Target: Rrf2 family transcriptional regulator, from Desulfovibrionales: MNGDSNETVKARLLAELTRHIGRPRAIGMAELYEKAVGRPCGNRINGTRRLRKLITELREEGVAICSTAETDGGGYYLASPGGSEFERYCAGLRAAGLRKLALEAKIRRRTLPGILSEIQLELRP
Starting binder, a 66-residue minibinder: QSEREKKLAVRGVKRFMRREARAGKRTGDKEKAREIIEIVFELLSPDIQKMLRKFYEEVLKELEEQ

Co-folded model of the target and the binder:
């Protein structure tokens, strides 16, 4: 397996995940590691940590990777298009963002709508 | 895989390829970026490869431009 850089492994992760769309098709952590790295996950703690870091990086790049506990040891899948999985994933992101802004509003003794209005003004040229 | 599933996969792969290309242009390490983009493309199913062919070729072309 030539080119075992993190970016090479991320490319393999993404390619494999395109075969696992929707929660019923989630792939388990150990199997995903083997397909992306090209060898068994010998040290589960270190292999799991590496894989989670790379999954986080792909998520930050805009890949809608969901997690499930239904697969033994955890599993990953791509959000199903146009279904409740995709909407739930996006709603989760919105809720998390709004929770952080609501916390900011409380700290500043402002309302959430007030904070959102200020953000809208900041995005204007 | 259904057509909708293939379209989702295509969108995710496009985002990845664009990000790798931008990083390669920014750092000057275009050869590494090209290799990574080629790796992900070659591992995709034939149907997804067909859907991505034009975009893939455009990304590689733009990566090599100054």
All structures, contacts and changes in binding described here were computed; none was measured.

Gln1Met in the binder was predicted to weaken binding to the target relative to the baseline, which at this point was the starting design. The baseline was therefore kept. Gln1 sits in the loop ahead of helix 1 and had no lasting contact with the target, so there was little for the mutation to remove. With Met1 the model did not settle on a dependable placement of the binder. The contacts do not explain why a change at such a peripheral position should matter.

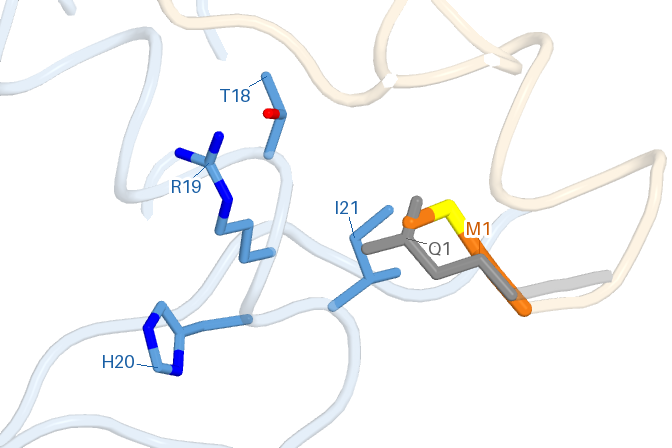
Close-up of Gln1Met near target residues Thr18, Arg19, His20 and Ile21, with the old side chain in gray, the new one in orange and the target's residues in blue. These views use one predicted model apiece and draw its polar contacts as dashes; the discussion ignores those that don't recur across predictions.

Computed for Arg15Glu: weaker binding to the target, and the mutation was not carried forward. In the baseline, Arg15 on helix 1 lay against the target's Gly62, a loop residue next to the acidic Glu61. With Glu15 the complex could not be placed with confidence, so no new contacts can be described. The likely problem is charge: the mutation replaced a positive side chain with a negative one beside a negative target residue.

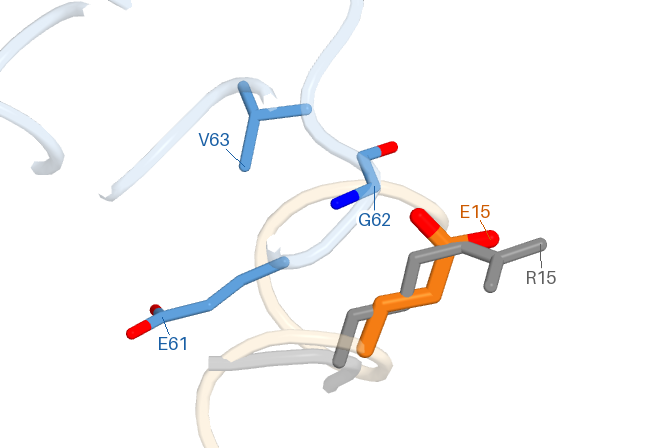
Close-up of Arg15Glu near target residues Glu61, Gly62 and Val63.

The Phe16Met variant was predicted to be a weaker binder than the baseline, which stayed unchanged. Phe16, also on helix 1, was one of the most deeply engaged residues of the binder, touching Lys10, Ala11, Leu14 and Leu58 of the target. Methionine is hydrophobic too, but the model no longer found a reliable pose. A plausible reading is that the slimmer, flexible chain fills this largely nonpolar site less well than the broad aromatic ring.

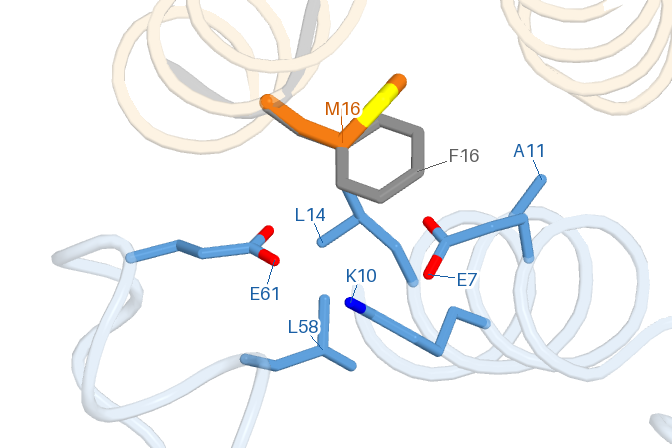
Close-up of Phe16Met, with the variant laid onto the earlier design's pose, near target residues Glu7, Lys10, Ala11, Leu14, Leu58 and Glu61.

Under the Leu44Met variant, interaction with the target was predicted to be disfavoured, and the baseline was retained. Leu44 lies in the loop after helix 2, where it rested against the target's Ala15. The variant yielded no trustworthy pose, so the fate of that contact is unknown. Leucine and methionine are similar in size and both are nonpolar, so simple chemistry offers no firm reason for the loss.

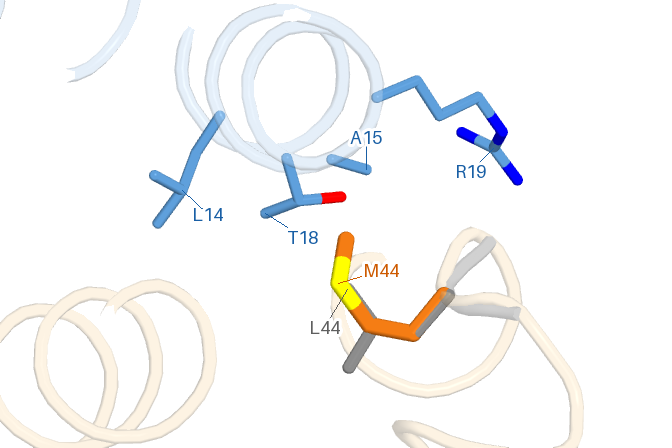
Close-up of Leu44Met, with the variant laid onto the earlier design's pose, near target residues Leu14, Ala15, Thr18 and Arg19.

Arg4Glu in the binder was predicted to strengthen binding to the target, and it became part of the new baseline. Residue 4 is near the start of helix 1. Arginine and glutamate alike lay against the target's Pro81, so the listed contact did not change; the charge did. The neighbouring Glu5 forms a salt bridge with the target's Arg25, and a further negative charge in this region may suit the target better than a positive one. No direct contact between Glu4 and Arg25 was seen, so this remains tentative.

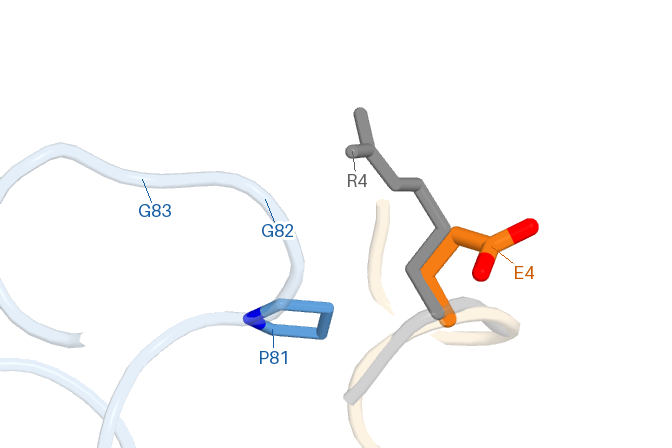
Close-up of Arg4Glu near target residues Pro81, Gly82 and Gly83.

Computed for Leu43Gly: much tighter binding to the target. The mutation was added to the baseline, alongside Glu4. Leu43, toward the end of helix 2, had touched Arg12 and Ala15 of the target, while its backbone hydrogen-bonded to Arg19. Gly43 gave up the side-chain contacts but kept the backbone hydrogen bond. Nearby, Leu44 gained contact with Thr18, whereas Glu5 lost its contact with Ile21. The gain may mean that a bulky nonpolar side chain was poorly suited to a spot beside the charged Arg12, but the contacts alone do not account for its size.

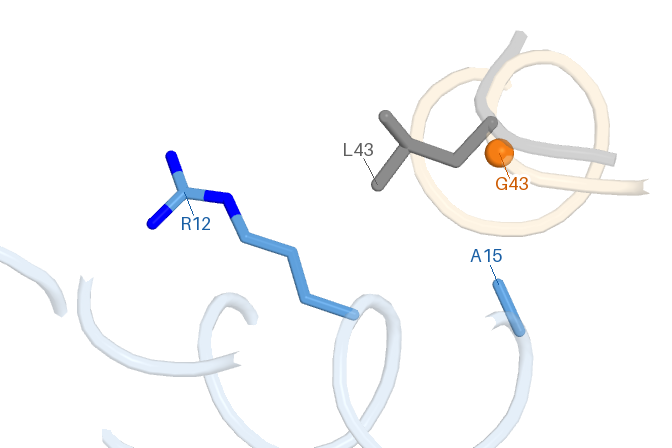
Close-up of Leu43Gly near target residues Arg12 and Ala15.

The Gly12Leu variant was predicted to be a stronger binder than the baseline and replaced it. Gly12, midway along helix 1, had only brushed the target's Leu14 and Val63. Leu12 settled firmly against Val63, and the added nonpolar surface there probably contributed to the gain. Other contacts moved as well. Glu5 now touched Ile21 and Pro81, and the Gln1 side chain formed a hydrogen bond to the backbone of Thr18 while leaving Ile21 and Arg25. Leu8 lost its contact with Ala79.

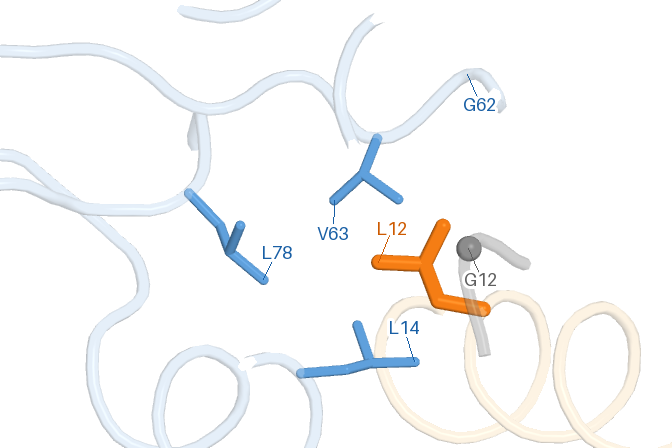
Close-up of Gly12Leu near target residues Leu14, Gly62, Val63 and Leu78.

Under the Leu44Met variant, now made in the improved baseline, interaction with the target was predicted to be essentially unaffected. The baseline kept Leu44. This time the complex had a usable pose, in which Met44 lost the contact with Ala15 that leucine had made. Ile39 exchanged Thr8 for Arg12, Val40 gained Leu14, and the backbone hydrogen bond from Gly43 to Arg19 disappeared. These gains and losses may have roughly cancelled. The same mutation had been unfavourable in the starting design, so its effect depended on the surrounding sequence.

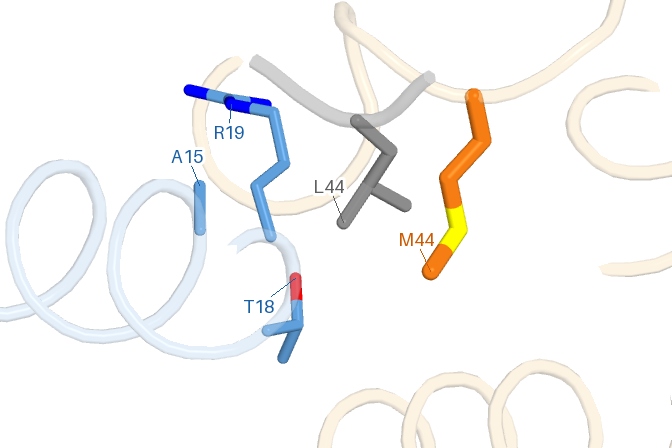
Close-up of Leu44Met near target residues Ala15, Thr18 and Arg19.

Ser45Gln in the binder was predicted to leave binding to the target about as it was, and it was not adopted. Ser45 follows Leu44 in the loop and made only a glancing contact with the target's Arg19. The longer glutamine lay properly against that arginine, yet the extra contact brought no predicted benefit. Arg19 is a long, charged side chain, and an uncharged partner resting against it may add little.

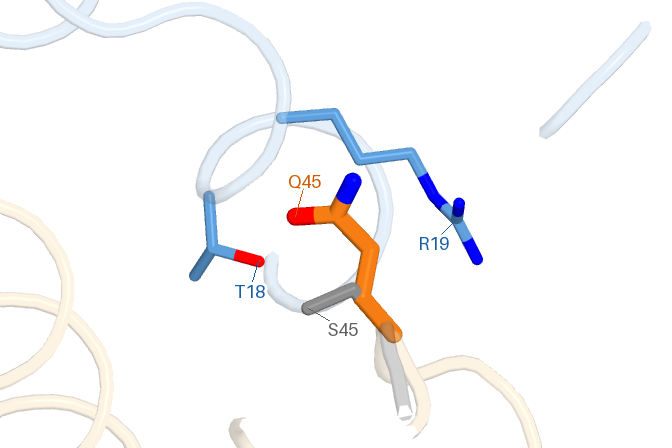
Close-up of Ser45Gln near target residues Thr18 and Arg19.

Computed for Gln1Met in the current baseline: nearly unaltered binding to the target. Gln1 was retained. Its side chain had been hydrogen-bonded to the backbone of Thr18; methionine cannot make that bond through its side chain and only grazed Thr18, Ile21 and Arg25. The hydrogen bond therefore seems to have been worth little in the model, perhaps because it sits at the binder's very end. In the starting design the same mutation had been predicted to be harmful.

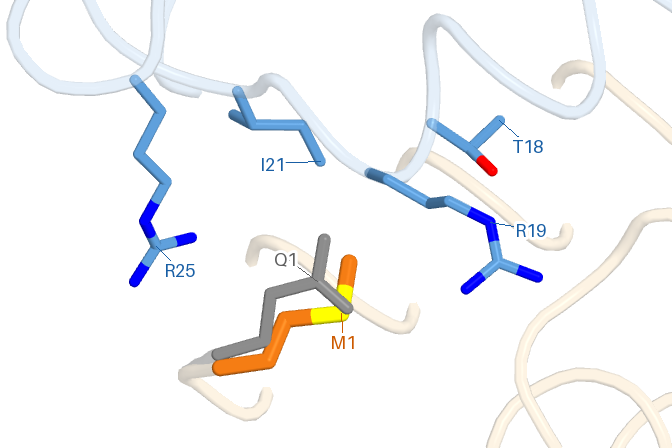
Close-up of Gln1Met near target residues Thr18, Arg19, Ile21 and Arg25.

The Ala23Arg variant was predicted to be no different from the baseline in binding, to within a small margin, and the baseline stood. Residue 23 is in the last part of helix 1 and had no lasting contact with the target, either as alanine or as arginine. The one recorded change was indirect: the binder's Glu20 no longer sat close to the target's Glu7, which has the same charge. Relief of that repulsion might have been expected to help, but no clear gain appeared.

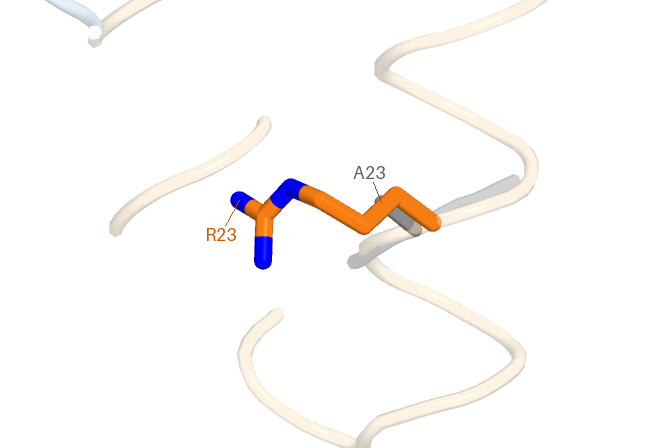
Close-up of Ala23Arg, with no target residue near enough to be drawn.

Under the Gly43Asn variant, interaction with the target was predicted to be largely unaffected, and Gly43 stayed in the baseline. Asparagine preserved the backbone hydrogen bond to the target's Arg19 and added no lasting side-chain contact. A small polar side chain thus appeared tolerable where glycine had replaced leucine. Taken with the earlier change at this position, the result suggests that the site does not need a large nonpolar group, though it does not show that glycine is uniquely suitable.

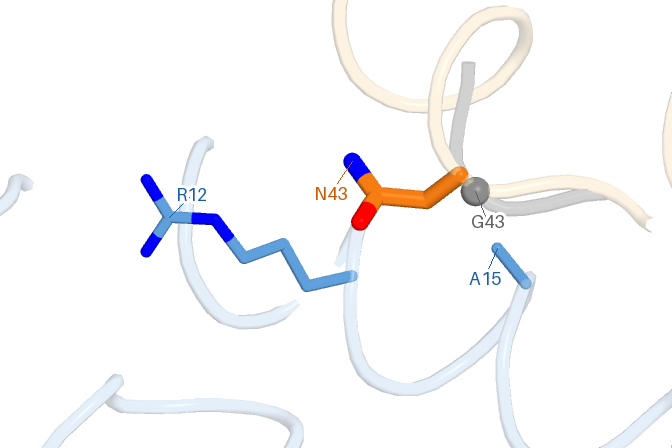
Close-up of Gly43Asn near target residues Arg12 and Ala15.

Leu8Asp in the binder was predicted to weaken binding to the target, so Leu8 was kept. This residue, on the first half of helix 1, lay against Ile21 and Pro81 of the target. Asp8 still reached Pro81 but lost Ile21, and Glu4 picked up a contact with Pro81. The short, charged aspartate is a poor substitute for leucine against nonpolar residues, which is the likeliest source of the loss.

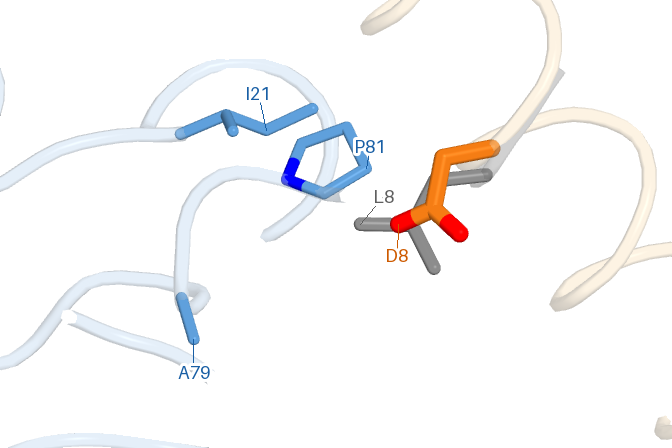
Close-up of Leu8Asp near target residues Ile21, Ala79 and Pro81.

Computed for Val40Tyr: far weaker binding to the target. The baseline was unchanged. Val40, on helix 2, fitted against the target's Ala11 and Ala15. Tyr40 touched Ala11 and Leu14 instead, and the whole binder shifted in its predicted position. Contacts were lost well away from the mutation: Glu5 with Pro81, Phe16 with Ala11, and Ile39 with Thr8. The much larger aromatic side chain was probably too big for this closely packed part of the interface.

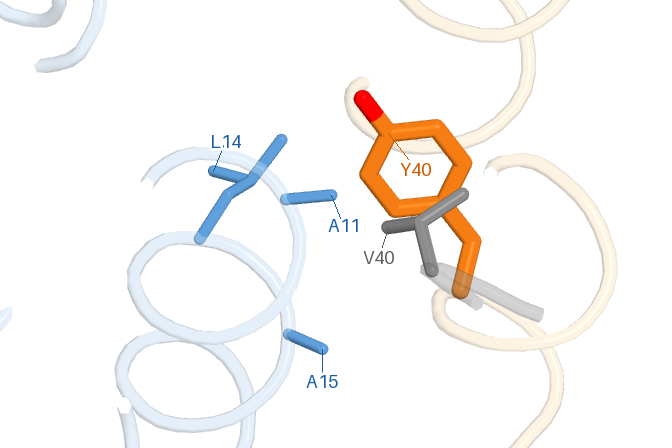
Close-up of Val40Tyr near target residues Ala11, Leu14 and Ala15.

The Gln1Glu variant was predicted to be about equal to the baseline in binding, and Gln1 remained. Glutamate gave up the side-chain hydrogen bond to the backbone of Thr18 and came only lightly into contact with Arg19 and Arg25. Its negative charge is compatible with those two positive residues, which may have offset the lost hydrogen bond. As with methionine in this baseline, the position appeared permissive.

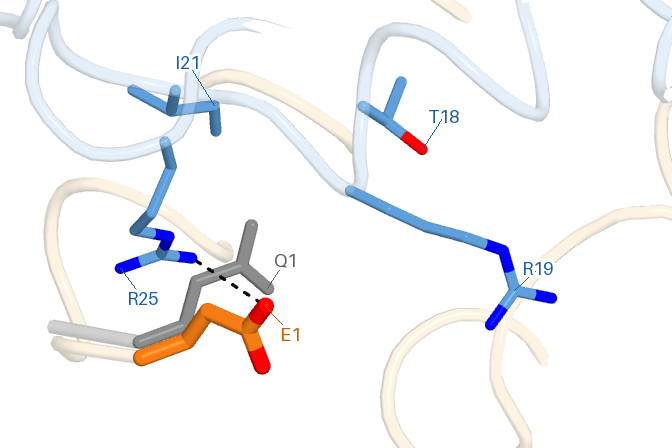
Close-up of Gln1Glu near target residues Thr18, Arg19, Ile21 and Arg25.

Under the Leu8Glu variant, interaction with the target was predicted to be more or less unaffected, and the baseline kept its leucine. Glu8 retained contact with Pro81 and lost Ile21, just as Asp8 had. Loss of Ile21 therefore cannot by itself explain why aspartate did worse. The longer glutamate carries more nonpolar chain before its charge, which may make it the better tolerated of the two acids.

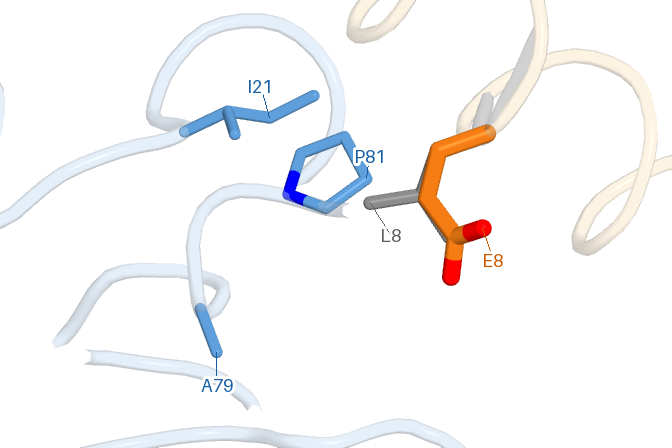
Close-up of Leu8Glu near target residues Ile21, Ala79 and Pro81.

Ile36Phe in the binder was predicted to weaken binding to the target severely, and it was rejected. Ile36, near the start of helix 2, lay against the target's Glu7. With phenylalanine in its place, the model gave no convincing pose, so no replacement contacts can be named. The bulkier ring may not fit in the space that isoleucine occupied.

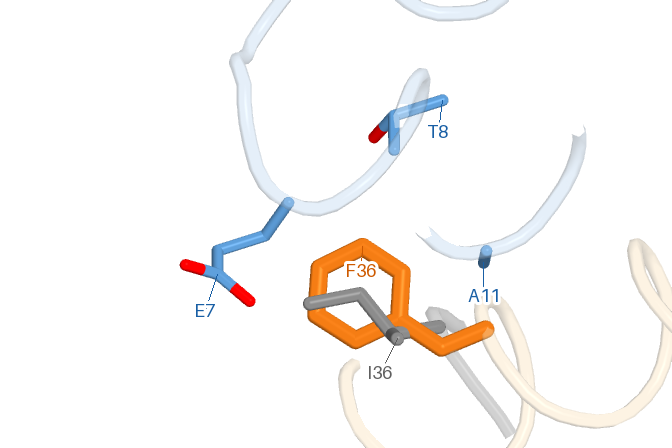
Close-up of Ile36Phe near target residues Glu7, Thr8 and Ala11.

Computed for Leu44Glu: far weaker binding to the target. Leu44 was retained. The leucine had been in contact with Ala15, a small nonpolar residue that offers nothing to balance a negative charge. Glu44 left the complex without a well-defined pose. Because methionine at the same position had been tolerated in this baseline, the introduced charge is a more likely cause than the loss of leucine's particular shape.

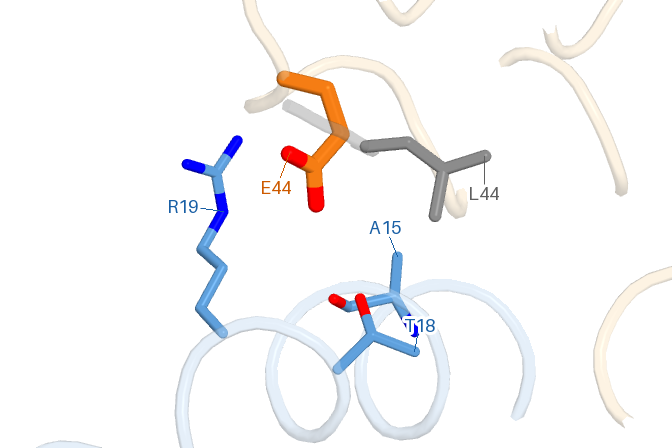
Close-up of Leu44Glu, with the variant laid onto the earlier design's pose, near target residues Ala15, Thr18 and Arg19.

The Leu12Val variant was predicted to be roughly as strong a binder as the baseline, which was left as it stood. Val12 kept the contact with the target's Val63 and added one with Leu14. The smaller side chain thus still covered the nonpolar patch, which may be why exchanging one branched hydrophobic residue for another made little difference.

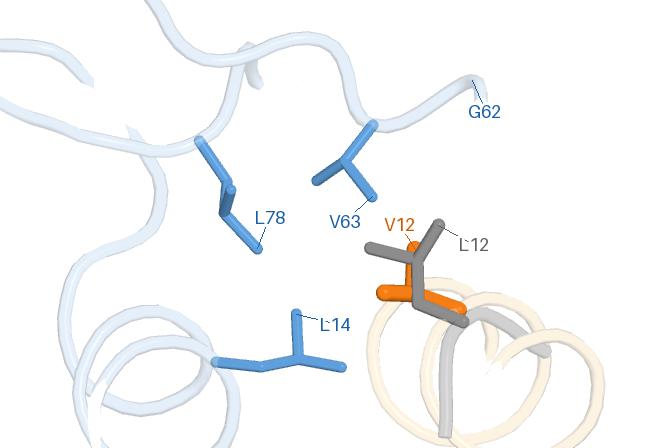
Close-up of Leu12Val near target residues Leu14, Gly62, Val63 and Leu78.

The best design overall was the last baseline, which differed from the starting binder by Arg4Glu, Gly12Leu and Leu43Gly. It was predicted to bind far more strongly than the starting design, with a confidently modelled interface.

Final binder: QSEEEKKLAVRLVKRFMRREARAGKRTGDKEKAREIIEIVFEGLSPDIQKMLRKFYEEVLKELEEQ

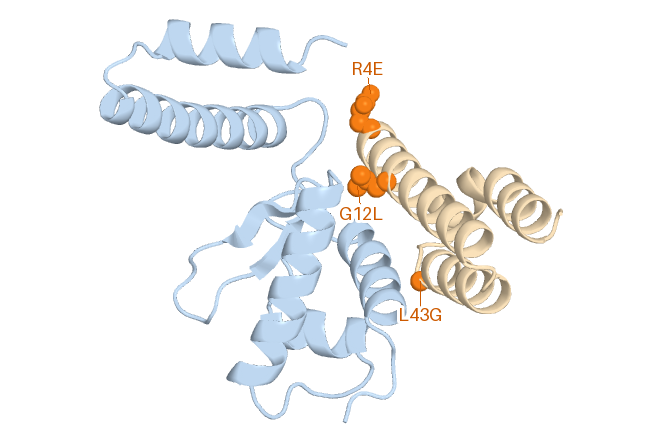
The whole final complex, with the target in pale blue, the binder in pale orange and the side chains that differ from the start as orange spheres.

Taken together, the predictions favored a binder that presents two helices to this target, with nonpolar side chains at the centre and charges matched around the edge. On helix 1, position 16 favored phenylalanine over methionine against Ala11 and Leu14. Position 12 favored a medium-sized hydrophobic residue against Val63, with leucine and valine about equal. Leucine or glutamate was acceptable at position 8, but aspartate was not. On helix 2, Ile36 and Val40 were best left at their modest size, since a large aromatic residue at either was strongly disfavoured. Position 44 favored an uncharged nonpolar side chain near Ala15, and position 43 favored glycine or asparagine over leucine.

Charge mattered by location. Glutamate was preferred to arginine at position 4, near the salt bridge between the binder's Glu5 and the target's Arg25. Arginine was preferred to glutamate at position 15, beside the target's Glu61. The contacts of Ala9, Arg19 and Ile39 suggest supporting roles, but these residues were never varied. Positions 1, 23 and 45 had little influence in the improved design.

One caution applies to the results at positions 15 and 16, which were tested only in the starting design. Two other mutations that looked harmful there, Gln1Met and Leu44Met, became nearly neutral in the improved binder, so the size of the penalties at 15 and 16 may also depend on context. The predictions favor avoiding added bulk at 36 and 40, negative charge at 44, and a short acid at 8.